Substitutions in a minibinder against the helicase C-terminal domain of DHH1

The target was the helicase C-terminal domain of the ATP-dependent RNA helicase DHH1 from Encephalitozoon cuniculi: GVKQFYTYVKPSEKLLCLKSLLLRLSINQCVIFCNSIKTVELLAMKITEMGLPSYFIHSKMAQEDRNIVFHNFLKGKCKILVATDLITRGVDAPNTNYVINFDISKSPESYLHRIGRAGRFGAPGVAISLVTTEEKEMLMDIEAKLGKEISPLSDKGLSRLH

The starting design was a 77-residue minibinder: SLEYDLFEYVKHRLKQALDILGGIIEEKDFKKTMEIVKSAENSEELKEAHEKVTKILSGKEHKRLRKLMAKYIKELD

This is the structural model for those sequences.
Amino acid sequence: GVKQFYTYVKPSEKLLCLKSLLLRLSINQCVIFCNSIKTVELLAMKITEMGLPSYFIHSKMAQEDRNIVFHNFLKGKCKILVATDLITRGVDAPNTNYVINFDISKSPESYLHRIGRAGRFGAPGVAISLVTTEEKEMLMDIEAKLGKEISPLSDKGLSRLH
Amino acid sequence: SLEYDLFEYVKHRLKQALDILGGIIEEKDFKKTMEIVKSAENSEELKEAHEKVTKILSGKEHKRLRKLMAKYIKELD
């Protein structure tokens, strides 16, 4: 099973929150999901600027380029992959121990694909969602689909992830 | 809502294109072209860098990379 958390954040605070998480977590590899192409590209740039090599994948890239980027991620050429929902179908990411929803998914089904379908040998260890006031209703829809509550992220919760 | 500088954004995309597709670039040319892009300090210099890189990577095997970089450079105003 995947441990699932959320944290409430203002839209303007999402980048700072993400940077803090990336510095505190013991990441082997991490996939970060965003809902827009521009956000995906900008976020990958910002993460690379902080010293964490990152790539991006989205729908306006040719399929051949998406395959190359994903393959290089699987080989460990970068630690962080920033993506829209296009990467989940039929591909294992066994070294991915974190999934971060920078933007919560637009459906519970997409959420499940994001967190549970990355690795053949099981889901990534931890999924963390950054949730704004506007995204609260989707969080509730996801909890209803799962049949369980998603825990808020706390200092105690972060300590137990090691 | 992310704040960005258009020059830095396009420069980053050019560097990523070279890095990702650079497996077909001879190591000497890869180092030279990457340094040319890295040294650009504004949009005008980045356009000049792109022209230099295109001349270095003029072979048929680099056609797809050249087209991708040209697409990115067009986003400068």
């Amino acid at each position: 099973g995947v441990k699932q958390f959320y944290t409430y954040v203002k839209p303007s605070e999402k980048l700072l929150c993400l940077k803090s998480l990336l510095l505190r977590l013991s990441i082997n590899q991490c996939v970060i999901f965003c809902n827009s192409i521009k956000t995906v590209e900008l976020l990958a740039m910002k993460i690379t600027e902080m010293g964490l090599p990152s790539y991006f994948i989205h729908s306006k890239m040719a399929q051949e380029d998406r395959n190359i980027v994903f393959h290089n991620f699987l080989k460990g050429k970068c630690k962080i992959l920033v993506a829209t929902d296009l990467i989940t179908r039929g591909v294992d990411a066994p070294n991915t121990n974190y999934v971060i929803n920078f933007d919560i998914s637009k459906s519970p089904e997409s959420y499940l694909h994001r967190i549970g379908r990355a690795g053949r040998f099981g889901a990534p260890g931890v999924a963390i969602s950054l949730v704004t006031t506007e995204e609260k209703e989707m969080l509730m829809d996801i909890e209803a689909k799962l049949g369980k509550e998603i825990s808020p992220l706390s200092d105690k919760g972060l300590s137990r992830l090691h | 809502s992310l704040e960005y500088d258009l020059f830095e954004y396009v420069k980053h995309r050019l560097k990523q294109a070279l890095d990702i597709l650079g497996g077909i670039i001879e190591e000497k040319d890869f180092k030279k072209t990457m340094e040319i892009v890295k040294s650009a300090e504004n949009s005008e210099e980045l356009k000049e860098a792109h022209e230099k890189v295109t001349k270095i990577l003029s072979g048929k095997e680099h056609k797809r990379l050249r087209k991708l970089m040209a697409k990115y450079i067009k986003e400068l105003d």

The site on the target included a helical stretch from Lys38 to Thr48, a strand carrying Tyr55 and Phe56, and a second helical stretch from Glu64 to Asn72, with Leu15 and Lys77 nearby. The binder met this surface with its N-terminal loop and its first and fourth helices. All structures and changes in binding described here were predicted by computation, and none was measured.

The first mutant carried R64K, in the binder's fourth helix, where Arg64 lay against target Glu64 and formed salt bridges with Glu64 and Asp65. The substitution was predicted to destabilize the complex. No reliable binding mode emerged, but since lysine keeps the positive charge, the reach or shape of arginine's guanidinium group may have mattered.

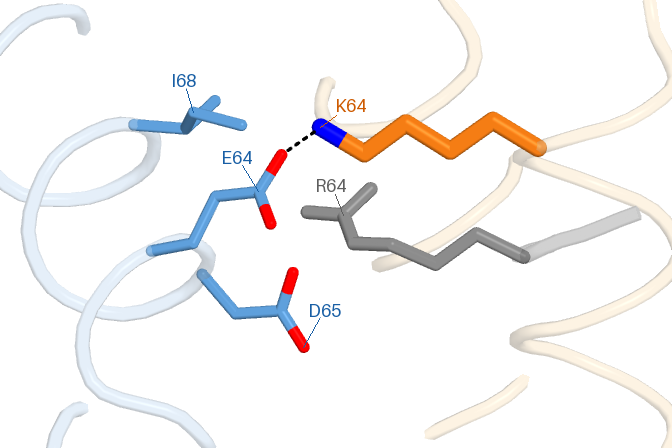
R64K is shown near target Glu64, Asp65 and Ile68, with the old side chain in gray, the new one in orange and target residues in blue. Here and below, any dashes link polar atoms that lie close in one sampled model; the text follows the consensus of the predictions, so the two can differ.

L2T and D19Y were made together in the starting design. Binder Leu2, in the loop, rested on target Leu15, Leu42 and Leu43, while Asp19, in the first helix, hydrogen-bonded to target Tyr55 and, through its backbone, to Lys77. The pair was predicted to destabilize the complex, and the new contacts were uncertain. A small, polar threonine would seem poorly suited to a leucine patch, although the two effects were not separated.

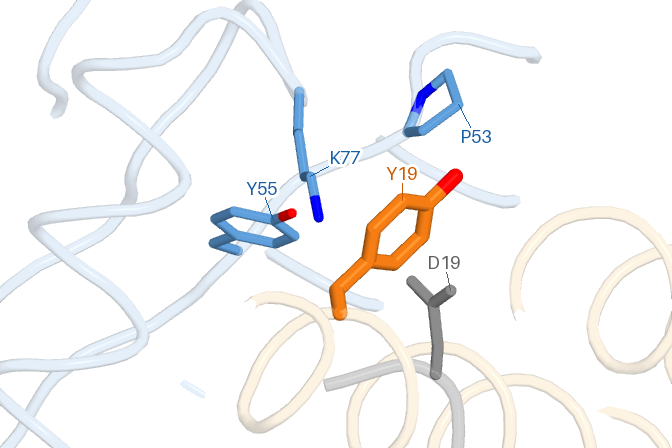
D19Y is shown with target Pro53, Tyr55 and Lys77.

The next mutant combined Y9F and Q16D in the first helix. Binder Tyr9 hydrogen-bonded to target Glu41 and contacted Glu41, Leu42 and Met45, and binder Gln16 lay over target Tyr55 and Phe56. A less stable complex was predicted, with no dependable geometry. Removing the tyrosine hydroxyl, placing a carboxylate against aromatic rings, or both could have been responsible.

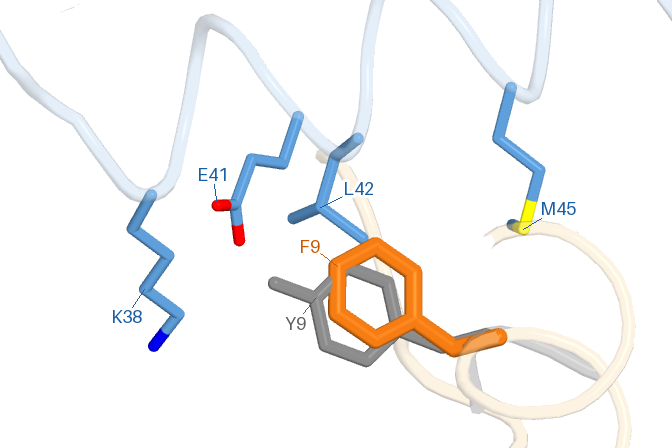
Y9F is shown with target Lys38, Glu41, Leu42 and Met45.

S1L replaced the binder's N-terminal serine, which only grazed target Pro11. Predicted stability was essentially unchanged, and the substitution was not kept. The leucine found no lasting partner, perhaps because the chain end was too mobile.

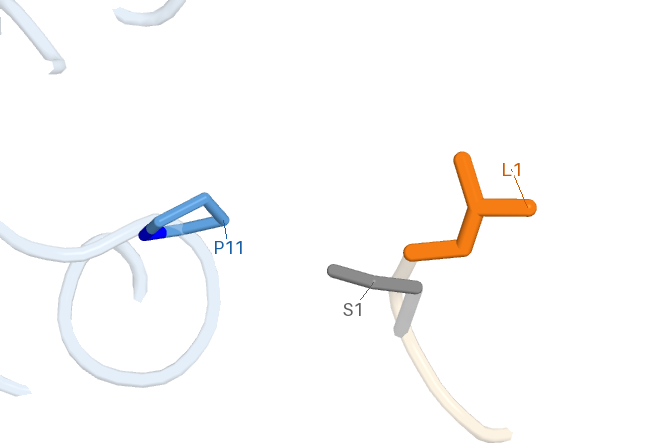
S1L is shown with target Pro11.

E8D shortened a first-helix glutamate that made marginal contact with target Met45. This was predicted neither to stabilize nor to destabilize the complex, so the starting design remained the best so far. The aspartate brushed Met45 just as lightly, consistent with a peripheral position.

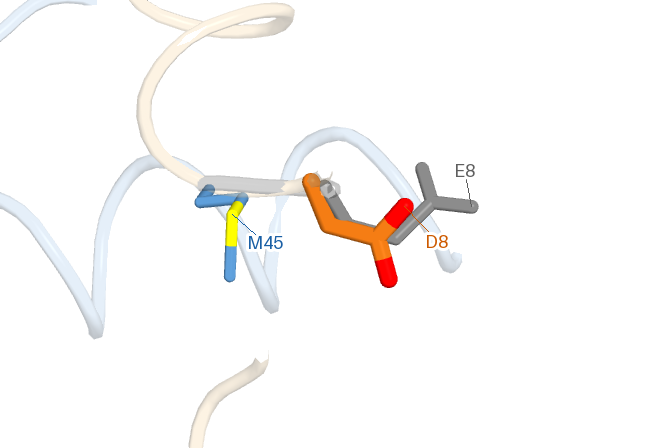
E8D is shown with target Met45.

Y9K was then paired with K71N. Binder Tyr9 sat against target Glu41, Leu42 and Met45, whereas Lys71, in the binder's fourth helix, had no persistent contact with the target. Together the substitutions were predicted to destabilize the complex, and the binder could not be placed reliably. Loss of the tyrosine seemed the likelier cause, though this mutant alone could not establish it.

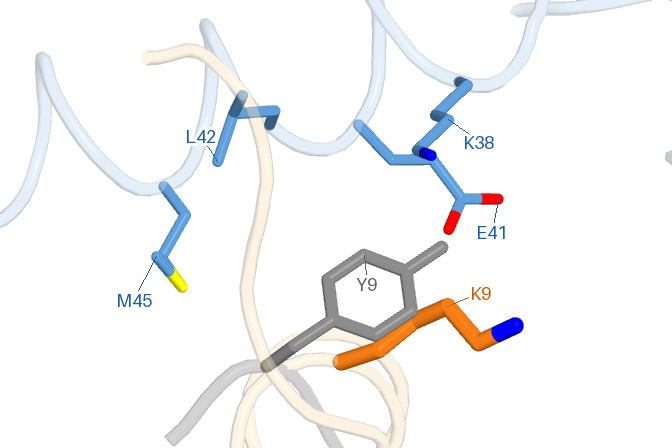
Y9K, from the double mutant, is shown with target Lys38, Glu41, Leu42 and Met45.

In the binder's loop, Y4V replaced a tyrosine that leaned on target Leu42. The prediction was a destabilized complex with no well-defined arrangement. Valine is hydrophobic but short, and probably covered less of the target helix than the ring had.

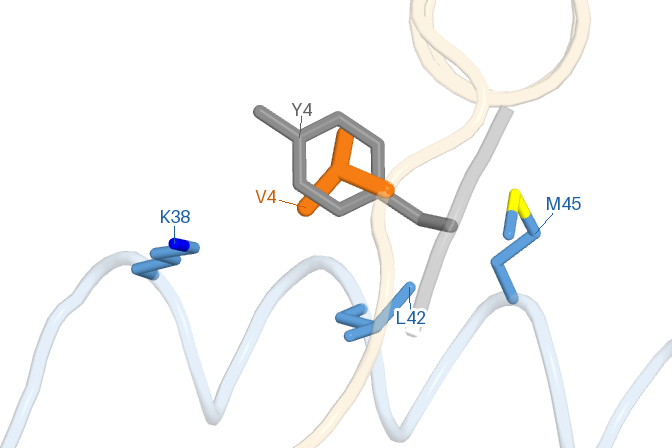
Y4V is shown with target Lys38, Leu42 and Met45.

Y9K was also made alone, exchanging the tyrosine that bonded to target Glu41 and covered Leu42 and Met45. It was predicted to destabilize the complex without any help from K71N. Its contacts could not be assigned, but a positive charge near Glu41 apparently did not replace the tyrosine's ring and hydroxyl.

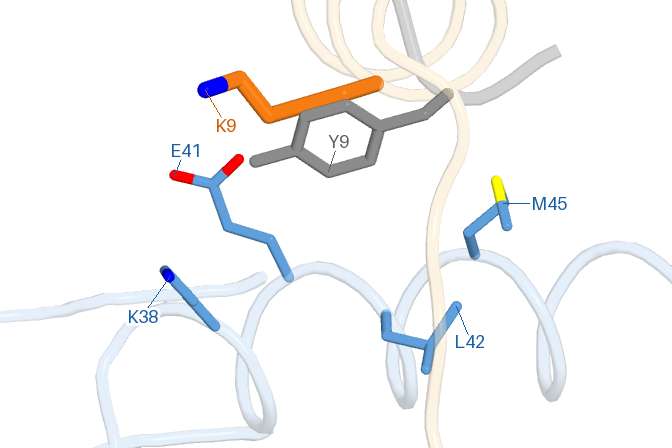
The single substitution Y9K is shown with target Lys38, Glu41, Leu42 and Met45.

H12W enlarged a first-helix histidine that touched target Met45 and Thr48. It was predicted to stabilize the complex and became the best design so far. Trp12 contacted target Ala44, Met45 and Phe56, while binder Gln16 lost its contact with Phe56. The larger, less polar ring probably filled the hydrophobic space between the target's helix and strand more fully.

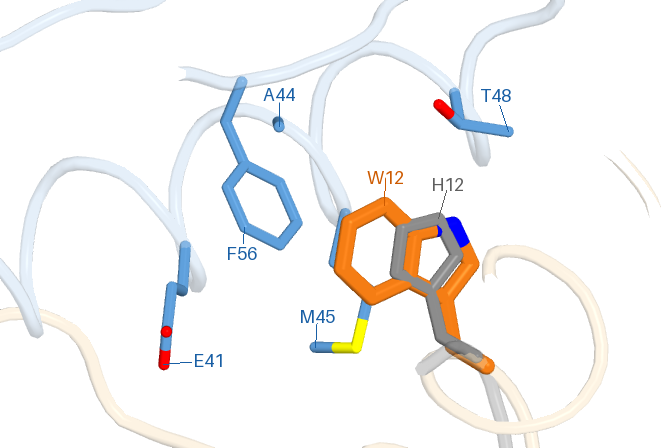
H12W is shown with target Glu41, Ala44, Met45, Thr48 and Phe56.

Q16F was added to the H12W design, in which binder Gln16 hydrogen-bonded to the backbone of target Ser54. The complex was predicted to be further stabilized, and the substitution was carried forward. Phe16 lay against target Tyr55 and Phe56, suggesting that aromatic packing outweighed the lost bond. Elsewhere, binder Tyr4 gained a hydrogen bond to target Lys38, and binder Ile20 and Leu21 gained contacts with target Tyr55 and Asp65, respectively.

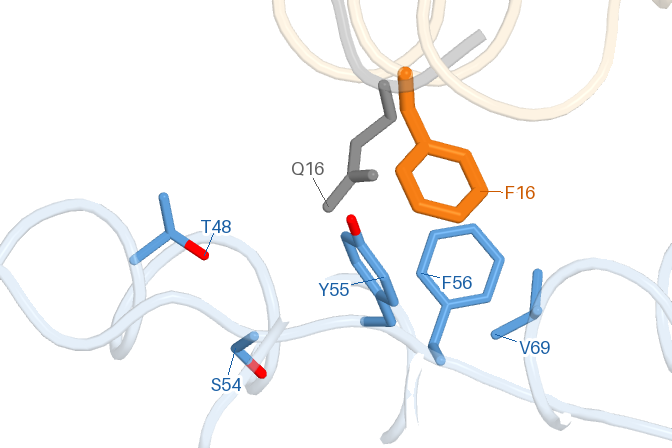
Q16F is shown with target Ser54, Tyr55, Phe56 and Val69.

On this background, L2A and F16Y altered both the binder leucine on target Leu15, Leu42 and Leu43 and the phenylalanine on target Tyr55 and Phe56. The mutant was predicted to destabilize the complex severely and gave no trustworthy binding mode. Alanine may have left the leucine patch uncovered, or the added hydroxyl may have been buried without a partner; neither was tested alone.

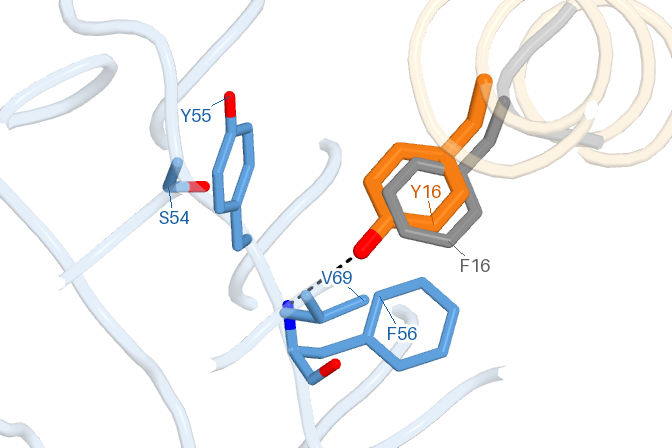
F16Y is shown with target Ser54, Tyr55, Phe56 and Val69.

F16R changed only the binder ring that met target Tyr55 and Phe56. Strong destabilization was predicted relative to the best design so far. Arg16 still touched target Phe56 and hydrogen-bonded to its backbone, but no longer contacted Tyr55. As with glutamine, a backbone hydrogen bond appeared to be a poor exchange for a nonpolar ring, and partly burying a charge may have added to the cost.

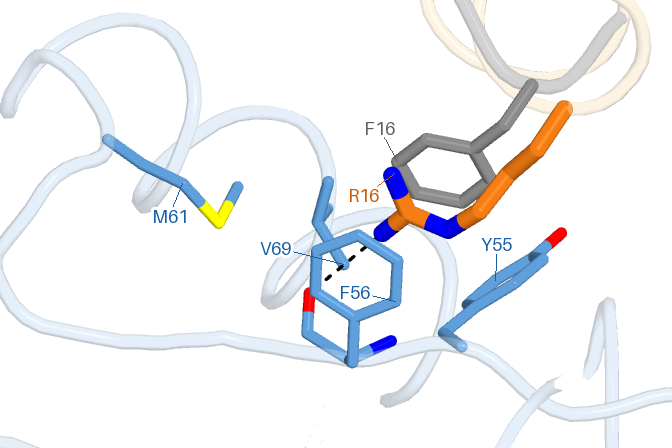
F16R is shown with target Tyr55, Phe56, Met61 and Val69.

I20W replaced the first-helix isoleucine that now rested on target Tyr55. It was predicted to destabilize the complex. Trp20 also rested on Tyr55, so the contacts did not explain the difference, although the bulky indole may have fitted less comfortably.

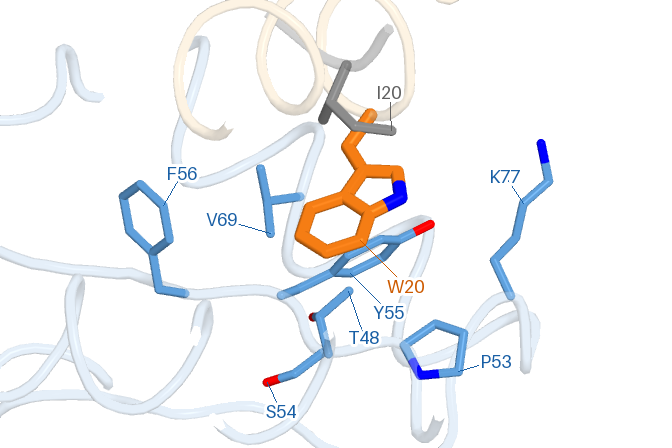
I20W is shown with target residues including Tyr55, Phe56, Val69 and Lys77.

I20L and R64M were then combined, at binder positions that respectively touched target Tyr55 and formed a salt bridge with target Asp65. The pair was predicted to destabilize the complex greatly. Leu20 contacted target Ile68 and Val69 instead, and Met64 only skimmed target Glu64. Binder Asp19 gained a hydrogen bond to target Tyr55, while binder Leu21 lost contact with Asp65. The missing salt bridge was a plausible cause, given the result for R64K, but I20L may have contributed.

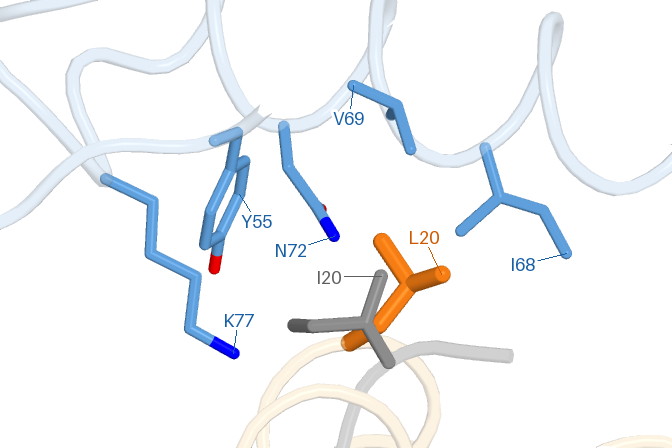
I20L is shown with target Tyr55, Ile68, Val69, Asn72 and Lys77.

Y4V was next made in the design carrying H12W and Q16F, where binder Tyr4 contacted target Lys38 and Leu42 and hydrogen-bonded to Lys38. Here too it was predicted to destabilize the complex. Val4 touched target Leu42 and Met45 but not Lys38, and binder Tyr9, Ile20 and Leu21 lost their respective contacts with target Met45, Tyr55 and Asp65. The loop tyrosine may therefore have helped to seat the whole first helix.

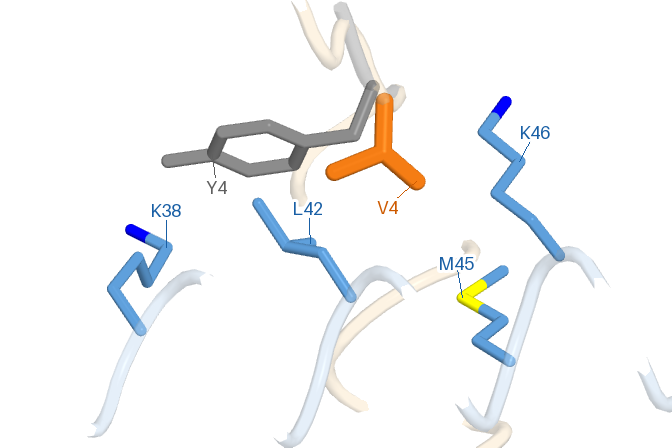
Y4V is shown on this background with target Lys38, Leu42, Met45 and Lys46.

E3D shortened a loop residue of the binder whose backbone hydrogen-bonded to target Lys46. The predicted effect on stability was negligible, and Glu3 was retained. Asp3 made the same bond, as expected for an interaction that did not use the side chain.

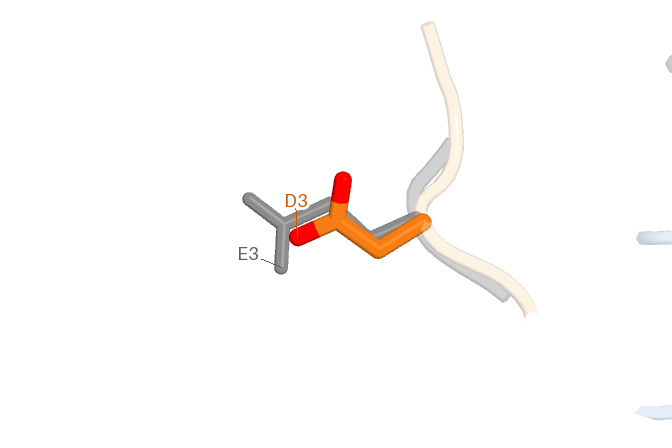
E3D is shown with no target residue close enough to be drawn.

L21Y replaced a first-helix leucine that lay against target Asp65. It was predicted to stabilize the complex substantially, giving a new best design so far. Tyr21 hydrogen-bonded to Asp65 and contacted target Ile68. In addition, binder Phe16 reached target Met61, and binder Asp19 both touched and hydrogen-bonded to target Tyr55. Tyrosine probably suited this mixed surface by offering a hydroxyl to the carboxylate and a ring to the aliphatic neighbor.

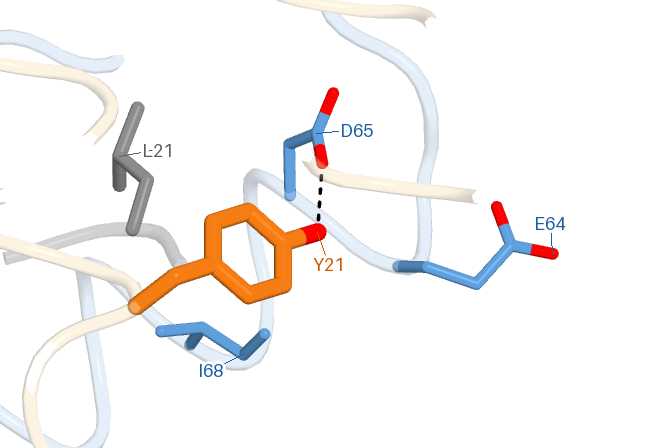
L21Y is shown with target Glu64, Asp65 and Ile68, with the old binder superimposed on the new pose.

W12F and R13K were introduced together into that design. Binder Trp12 contacted target Ala44, Met45 and Phe56, and binder Arg13 formed a salt bridge with target Glu41. A more stable complex was predicted, and both substitutions were kept. Phe12 retained the tryptophan's partners and added target Thr48, while Lys13 preserved the salt bridge and lay against Glu41 and Phe56. The two smaller side chains may have fitted more closely, but neither could be credited separately.

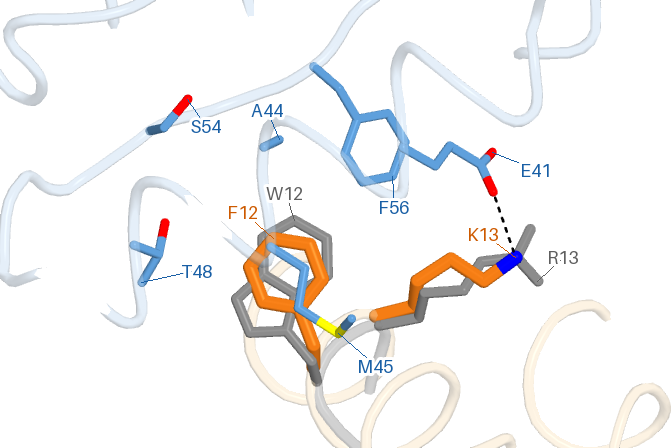
W12F and R13K are shown with target Glu41, Ala44, Met45, Thr48 and Phe56.

D19R reversed the charge of binder Asp19, which by then touched and hydrogen-bonded to target Tyr55 and held target Lys77 through a salt bridge and a backbone hydrogen bond. The complex was predicted to be about as stable as before, and Asp19 stayed. Arg19 made only glancing contact with target Tyr55 and Asn72, and binder Arg64 switched its salt bridge from target Asp65 to Glu64. The contacts did not explain this tolerance; the aspartate's polar bonds may have offered little advantage over bonds to water.

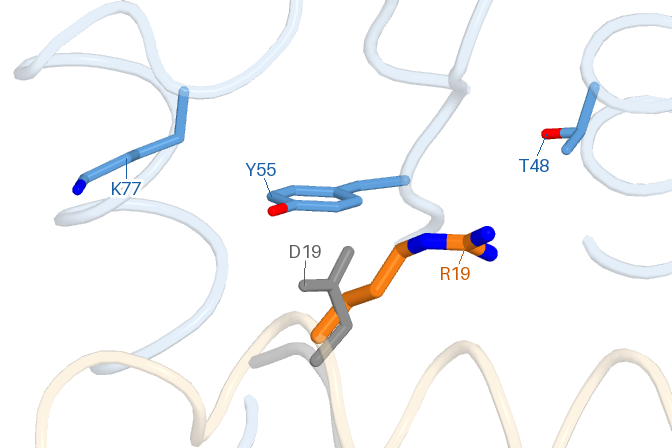
D19R is shown with target Thr48, Tyr55 and Lys77.

The best design overall differed from the start by H12F, R13K, Q16F and L21Y, and was predicted to form a far more stable complex, with a confidently modelled interface. Its sequence was: SLEYDLFEYVKFKLKFALDIYGGIIEEKDFKKTMEIVKSAENSEELKEAHEKVTKILSGKEHKRLRKLMAKYIKELD

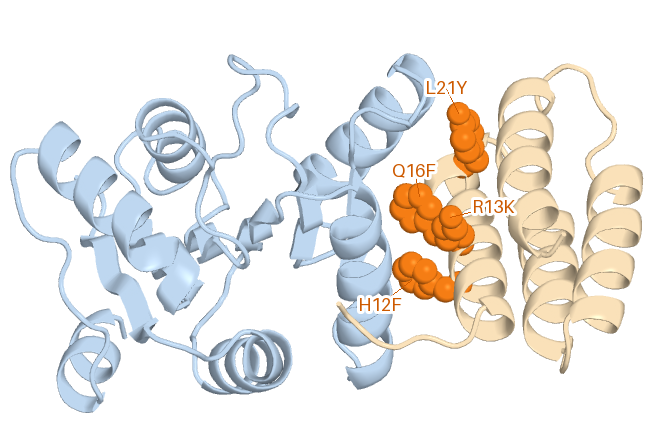
The whole final complex is shown with the target in pale blue, the binder in pale orange and the side chains that differ from the start as orange spheres.

Taken together, the predictions favored a row of aromatic side chains along the binder's first helix. Nonpolar rings suited positions 12 and 16, around target Phe56, whereas tyrosine suited positions 9 and 21, where hydrophobic surface adjoined target Glu41 and Asp65, respectively. Supporting these were binder Leu2 on the target's leucine patch, Tyr4 against target Lys38 and Leu42, a positive side chain at position 13 facing target Glu41, a compact isoleucine at position 20, and Arg64 beside target Glu64 and Asp65.

The predictions disfavored valine at binder position 4, lysine at 9 or 64, polar or charged residues at 16 and tryptophan at 20. Smaller residues at position 2 and an uncharged one at 64 also appeared best avoided, although that evidence came only from double mutants. The single substitutions at binder positions 1, 3, 8 and 19 made little difference to predicted binding.